# Fitting a minibinder to a sulfur transferase

The target is a TIGR01244 family sulfur transferase from Microbaculum marinum, possibly one domain of the full protein: MMANIFRMEDGVFVGSQLTEADIDALPAKGFRTLVVNRPDGEADDQMSHDAARAAAQRNGLAFHYQPVESVDATEDWAVAGFRDLLDSVERPALFCCRTGNRSTLMWAQAAVSRLGVDAVIDAAAKAGCDFEPIRDIFEDLARDGGK

The starting design is a 94-residue minibinder: SVADEINRLLGRIDGASPFDALLIIVKIAILIKRQIEGGASDAEIQKLFDSVFDEIEELAKKNPDKADALRKVMRNRFGDDYEKYASAYLKKKS

A model of the two together, with the target as the first chain:
């Protein structure tokens, strides 16, 4: 069984909810870091972040639990937290949530000042997220230096 | 009109996934901010916010998580302007 995993930029990936078997397979794919953006308890069949941490640790992966509810994915604190990990973690790194959507949105906001508006919108589109209707927020962030 | 577009978007929140609801709410906020920056009168902006507050009340009856999301995004993005228009809205209803 395999989660959906999408490349956002060199060494940065977003993905849907992982199983323990998915995490066990990450080292063979070259991953060094797993970040969980999905809060515990969103679904009955959801692996807890504690179980994800244990699986990551036994596989030699750095692990971070940075939960963000979908409705908070454009909050300054959520984007700032994402950017801090994006800038500090050992790559390749996988950021996961339920479907990858909120991780993609946080990534796009955190990365736009470096990569540009068209690039983050295009990368998100390849992951199935249409961010064109909210292009303005990326333009504002790119102008303000990625804040 | 922008008012018509905002009302159409507001009507889509209840049926959307949580993530799509966020994107819709952010688009509404963008449209209102454009009106403020474009020099729309206080009365025109109040009318747009009244539509948002009406929808928050309707959502609270059947989808409180989405009502909370709409309120939170609007409050966070508009700050003191949000509080001004919310106060005026509540006085009209009292």
């Amino acid at each position: 069984m395999m989660a959906n995993i999408f490349r956002m930029e060199d060494g940065v990936f977003v993905g849907s909810q992982l199983t323990e078997a998915d995490i066990d397979a990450l080292p063979a794919k070259g991953f060094r870091t797993l970040v969980v953006n999905r809060p515990d308890g969103e679904a009955d069949d959801q692996m807890s972040h504690d179980a994800a941490r244990a699986a990551a640790q036994r596989n030699g992966l750095a692990f971070h639990y940075q939960p963000v509810e979908s409705v908070d994915a454009t909050e300054d604190w959520a984007v700032a937290g994402f950017r801090d990990l994006l800038d500090s973690v050992e790559r390749p790194a996988l950021f996961c949530c339920r479907t990858g959507n909120r991780s993609t949105l946080m990534w796009a906001q955190a990365a736009v000042s470096r990569l540009g508006v068209d690039a983050v919108i295009d990368a998100a589109a390849k992951a199935g997220c249409d961010f064109e209707p909210i292009r303005d927020i990326f333009e504002d962030l790119a102008r303000d230096g990625g804040k | 009109s922008v008012a018509d577009e905002i009302n159409r978007l507001l009507g889509r929140i209840d049926g959307a996934s949580p993530f799509d609801a966020l994107l819709i709410i952010v688009k509404i906020a963008i449209l209102i901010k454009r009106q403020i920056e474009g020099g729309a009168s206080d009365a025109e902006i109040q009318k747009l916010f009244d539509s948002v507050f009406d929808e928050i009340e309707e959502l609270a009856k059947k989808n409180p998580d989405k009502a909370d999301a709409l309120r939170k995004v609007m409050r966070n993005r508009f700050g003191d302007d949000y509080e001004k228009y919310a106060s005026a809205y509540l006085k009209k209803k009292s």

The binder's helix 2 lies across the target's N101, L105 and F131 and continues toward I134, D136 and I137. Its helix 4 meets the target's stretch from E69 to E75, where V71 sits among acidic and polar residues.

The structures are computed, and every effect on binding is a model's judgment of the interface, not a measurement. Each round makes a mutation in the template, the best design so far.

## Helix 4 beside T74

Does R77→K, at a binder arginine that only grazes the target's T74 and I137, compromise binding? It doesn't; it is predicted to strengthen it. The lysine hydrogen-bonds to T74, including its backbone, and forms a salt bridge with the target's E75. The charge is unchanged, so the gain probably comes from how the compact amino group fits, though helix 2's contacts also rearrange. K77 joins the template.

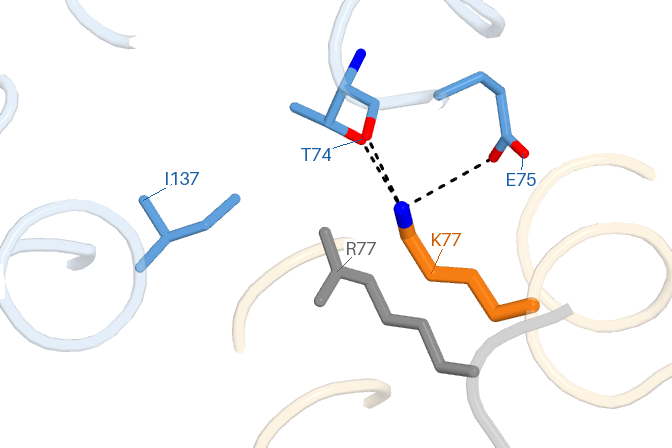
R77→K with the target's T74, E75 and I137, showing the old side chain in gray, the new one in orange and target residues in blue. In every panel, a dashed line is a polar contact in that particular model; the text goes by what most predictions agree on, which may be fewer bonds.

The binder's V73 rests against the target's V71. Does V73→Q make a weaker binder? Yes, weaker in the model. Glutamine gains a hydrogen bond to the target's T74, but the V71 contact goes, as does the binder's K27 salt bridge to D136. The new bond apparently cannot repay those losses.

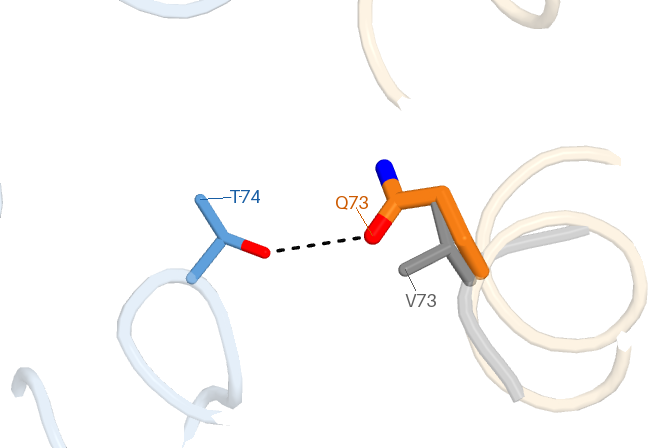
V73→Q near the target's T74, with the old binder laid onto the new pose.

## Around F131 and V71

How does F19→L rate for affinity, given that the binder's ring sits against the target's N101, L105 and F131? Negative, the model predicts. Leucine touches the target's S70, N101 and R102 but leaves L105 and F131, suggesting that it cannot cover the nonpolar patch as the ring does.

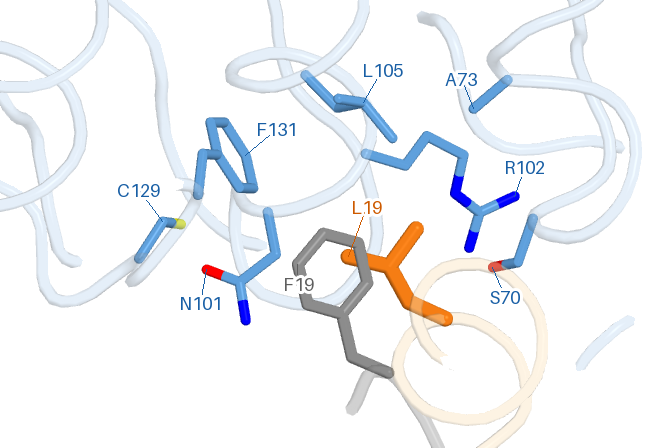
F19→L among the target's S70, A73, N101, R102, L105, C129 and F131.

Is there any binding benefit from F19→V, replacing that same ring? None; it is a predicted liability. Valine keeps the target's L105 and F131 but loses N101, and the binder shifts, giving up the K27 salt bridge to D136. Being nonpolar seems insufficient here without the ring's size and shape.

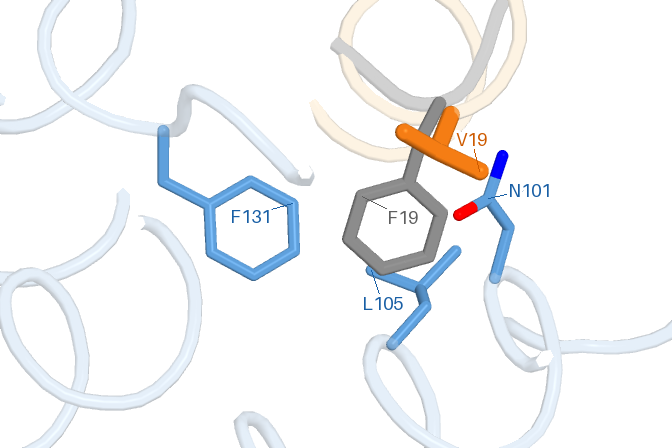
F19→V with the target's N101, L105 and F131, the old binder laid onto the new pose.

Would you expect A69→Y, where the binder's alanine just brushes the target's V71, to destabilise the complex? Yes, and the predicted loss is large. Tyrosine does lean on V71, while the binder's K72 loses a salt bridge to the target's D72. The ring may be too bulky, but the contacts alone do not explain so steep a fall.

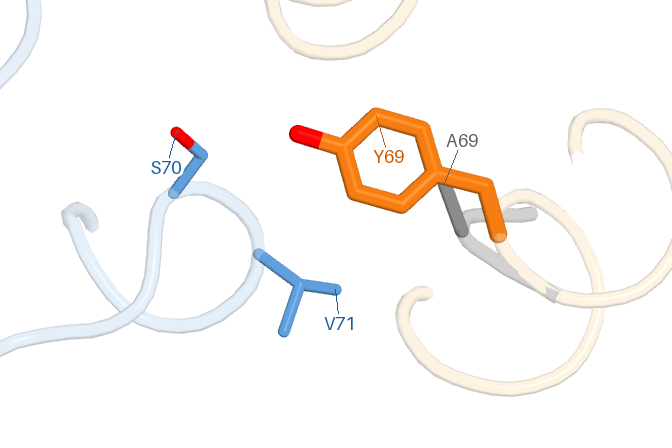
A69→Y beside the target's S70 and V71.

The binder's L23 lies against the target's F131. Does L23→Y compromise binding? No, predicted binding is intact. Tyrosine hydrogen-bonds to the target's D130 backbone and reaches P133 and I134, while the binder shifts and its K27 loses the salt bridge to D136. Gains and losses may cancel, and the template keeps leucine.

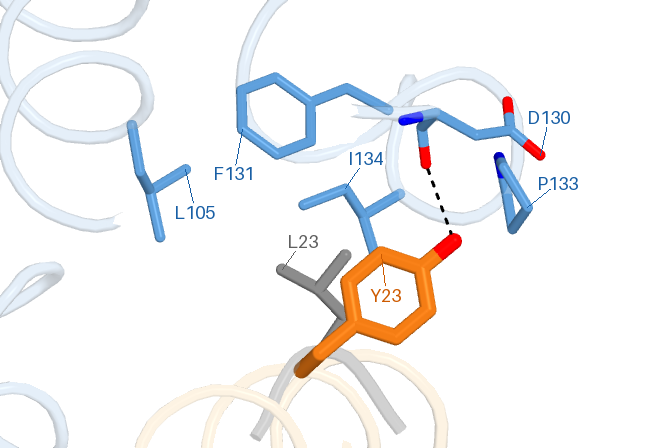
L23→Y with the target's L105, D130, F131, P133 and I134.

## From D140 to N101

Does I30→H, at a binder isoleucine pressed against the target's D136, make a weaker binder? No, the prediction is a stronger one. Histidine settles against the target's I137 and D140 and hydrogen-bonds to D140. A ring that can both pack and donate a hydrogen bond plausibly suits this partly acidic surface. Farther along, the binder's F19 picks up the target's C129 and its L23 picks up L105. H30 joins K77 in the template.

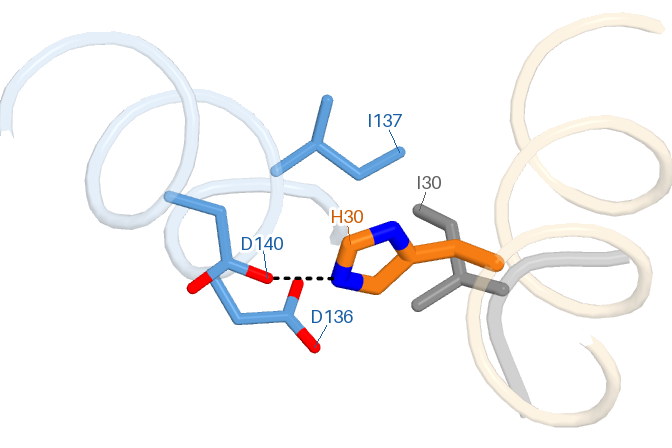
I30→H with the target's D136, I137 and D140.

The binder's F19 now touches the target's N101, L105, C129 and F131. Is F19→Y positive, negative or null for affinity? Negative, by the model's estimate. Tyrosine holds N101 and F131 but loses L105 and C129, and the binder's L23 also leaves L105. The added hydroxyl probably fits poorly in this largely nonpolar spot.

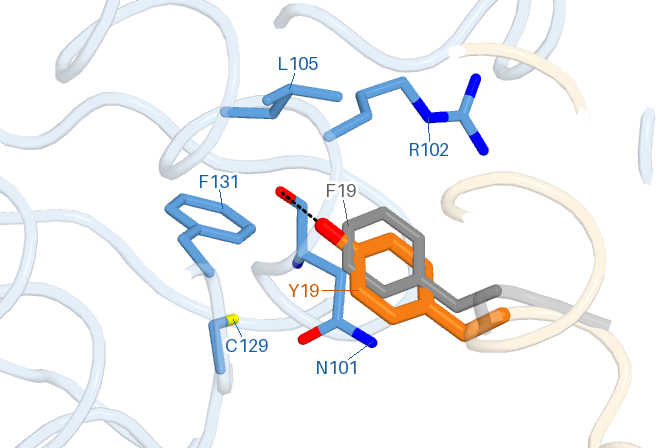
F19→Y among the target's N101, R102, L105, C129 and F131.

## The acidic stretch from E69 to E75

Does K77→E bring any benefit, where the binder's lysine bonds to the target's T74 and E75? No, it is expected to hurt binding. Glutamate finds no lasting partner on the target. It cannot donate lysine's hydrogen bonds and carries the same charge as E75, which likely explains the loss.

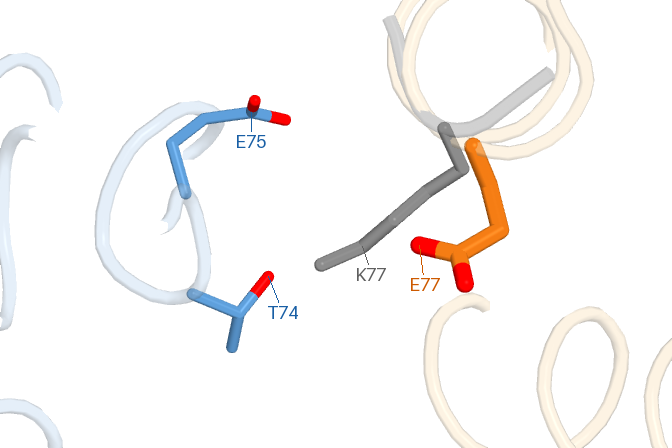
K77→E beside the target's T74 and E75.

The binder's K72 forms a salt bridge with the target's E69 and rests on V71. Would you expect K72→I to destabilise the complex? No, computed stability stays about the same. Isoleucine keeps the V71 contact, and the binder's V73 now touches V71 too. Either the salt bridge is worth little or the extra packing offsets it. The template keeps lysine.

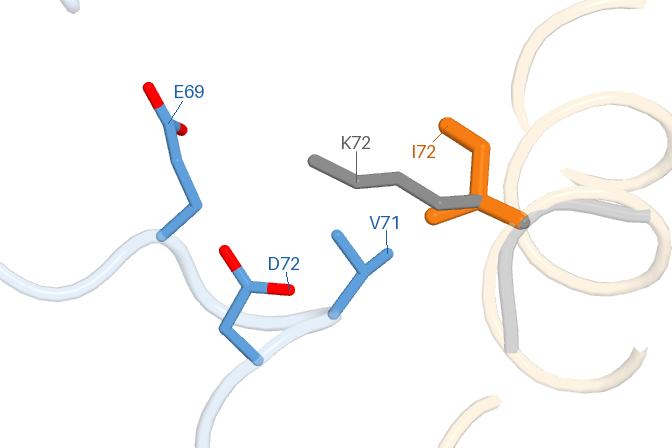
K72→I with the target's E69, V71 and D72.

## Near D136, V71 and E75

The binder's K27 hydrogen-bonds to the target's P133 backbone and forms a salt bridge with D136. Does K27→Q compromise binding? No, it holds up in the model. Glutamine touches the target's I134 and hydrogen-bonds to D136, so a positive charge seems optional here. With no gain, K27 stays.

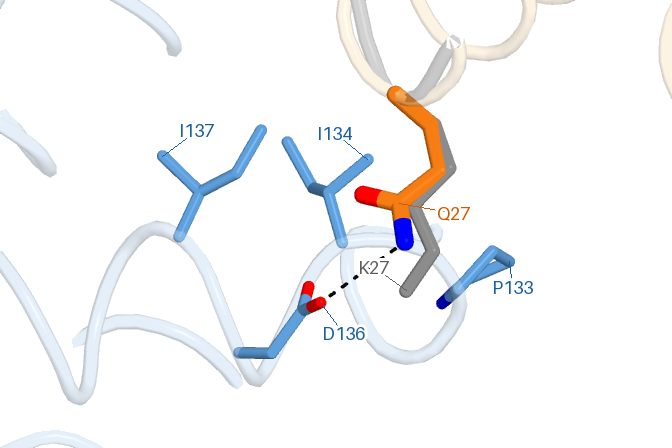
K27→Q with the target's P133, I134, D136 and I137.

Does A69→T, at the binder alanine that skims the target's V71, make a weaker binder? No, predicted binding is essentially unchanged, and the template keeps alanine. Threonine makes fuller contact with V71. Set beside the tyrosine result, this suggests room for a small side chain but not a large ring.

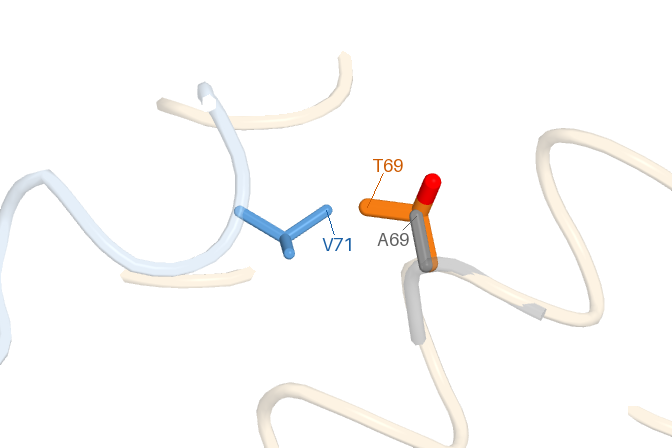
A69→T next to the target's V71.

How does N76→P rate for affinity, when the binder's asparagine hydrogen-bonds to the target's D72 and touches E75? Null, according to the prediction. Proline keeps the E75 contact, though the D72 bond and the binder's K72 salt bridge to E69 disappear. Those polar links appear dispensable. Proline often disrupts helices, so this tolerance deserves caution, and N76 stays.

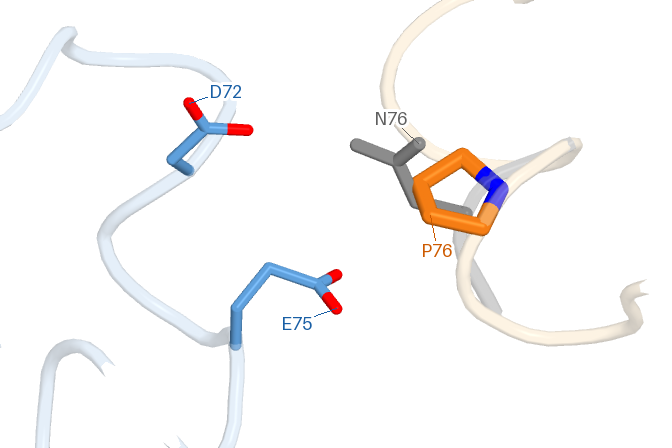
N76→P with the target's D72 and E75.

## Along helix 2

Is there any benefit from V26→G, where the binder's valine sits against the target's T74? None; the model counts it as a liability. Glycine makes only faint contact with the target's I137, and the binder's K77 and N76 lose hydrogen bonds to T74 and D72. Removing the side chain probably leaves a gap, and glycine may also loosen the helix.

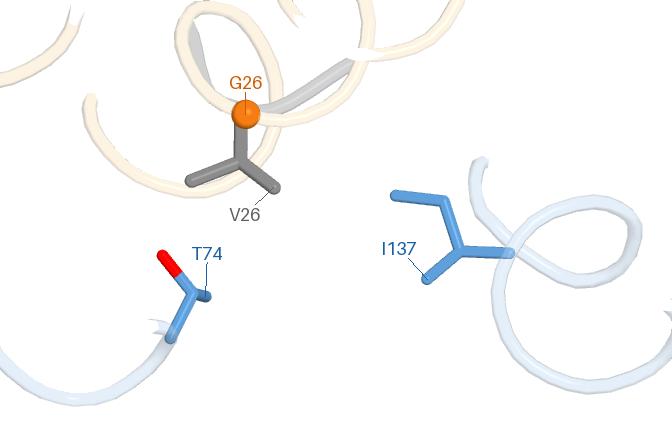
V26→G with the target's T74 and I137.

The binder's R34 forms salt bridges with the target's D136 and D140. Would you expect R34→E to destabilise the complex? No, modelled stability hardly changes, even though glutamate puts negative charge near both aspartates. The contacts do not explain this tolerance, although water may screen charges at the interface's edge. The template keeps R34.

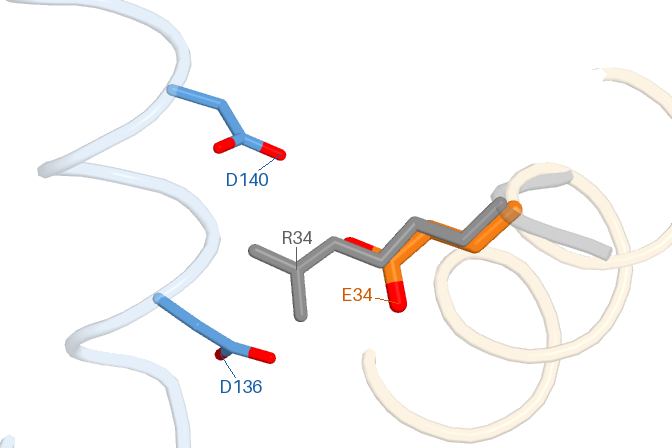
R34→E near the target's D136 and D140.

Does K27→E compromise binding, given the binder lysine's links to the target's P133 backbone and D136? No, predicted binding is intact. Glutamate loses those links and sits close to the like-charged D136. Together with the glutamine result, this suggests that position 27 contributes little. K27 again stays.

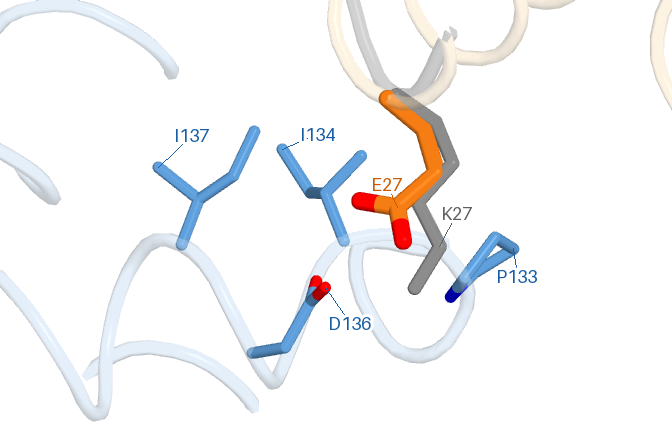
K27→E with the target's P133, I134, D136 and I137.

Does F19→Q, replacing the binder's ring against the target's N101, L105, C129 and F131, make a weaker binder? Yes, it is predicted to be weaker. Glutamine retains only N101, and the binder's L23 loses L105. Like leucine, valine and tyrosine, it seems unable to match a broad, wholly nonpolar ring.

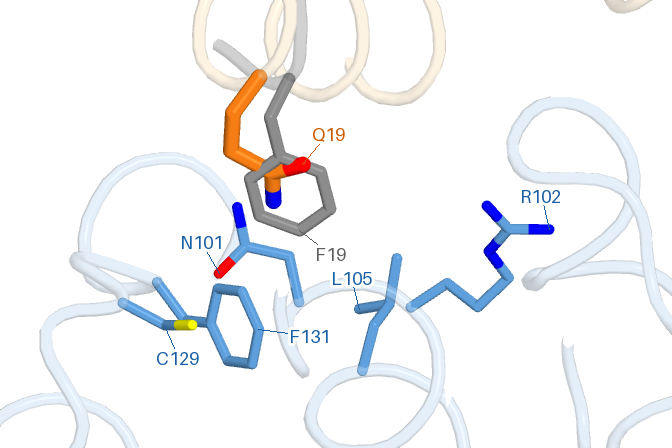
F19→Q among the target's N101, R102, L105, C129 and F131.

Is L23→V positive, negative or null for affinity, where the binder's leucine touches the target's L105 and F131? Null, in the model. Valine keeps F131 and trades L105 for P133 and I134. As with tyrosine, neighbouring surface seems to offer a substitute. The template keeps L23.

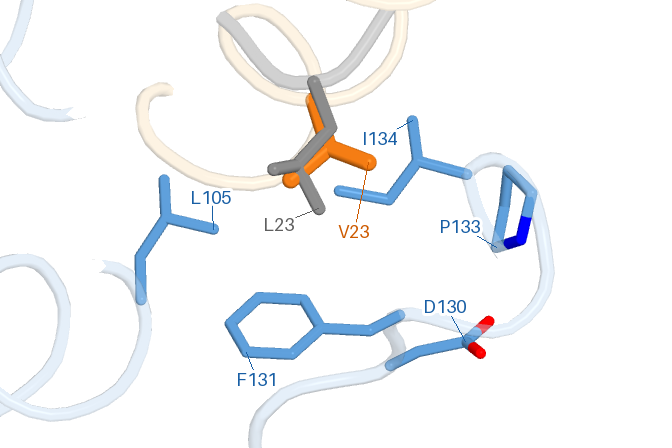
L23→V with the target's L105, D130, F131, P133 and I134.

## What this target wants

The best design carries I30→H + R77→K. It is predicted to bind far better than the start, with a confidently modelled interface.

Its sequence is: SVADEINRLLGRIDGASPFDALLIIVKIAHLIKRQIEGGASDAEIQKLFDSVFDEIEELAKKNPDKADALRKVMRNKFGDDYEKYASAYLKKKS

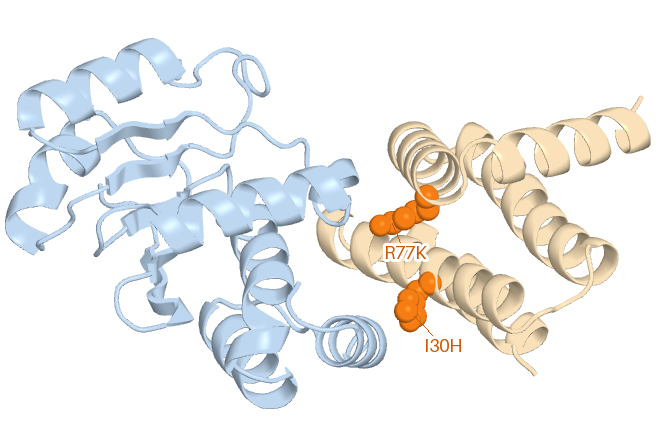
The final complex, with the target in pale blue, the binder in pale orange and the side chains that differ from the start as orange spheres.

The predictions favor phenylalanine at binder position 19, against the target's N101, L105, C129 and F131; every smaller or more polar replacement tried does worse. They favor histidine over isoleucine at binder position 30, packing on the target's I137 and hydrogen-bonding to D140. At binder position 77 they favor lysine over arginine or glutamate, for the target's T74 and E75. The binder's V26 and V73 appear to supply useful nonpolar packing near the target's T74 and V71, and position 69 does best when small.

The model is more permissive at binder positions 23, 27, 34, 72 and 76, where the individual changes tried make little difference, even when they break salt bridges. It disfavors replacing F19, or placing glycine at 26, glutamine at 73 or glutamate at 77. Above all, the predictions argue against a bulky ring such as tyrosine at binder position 69.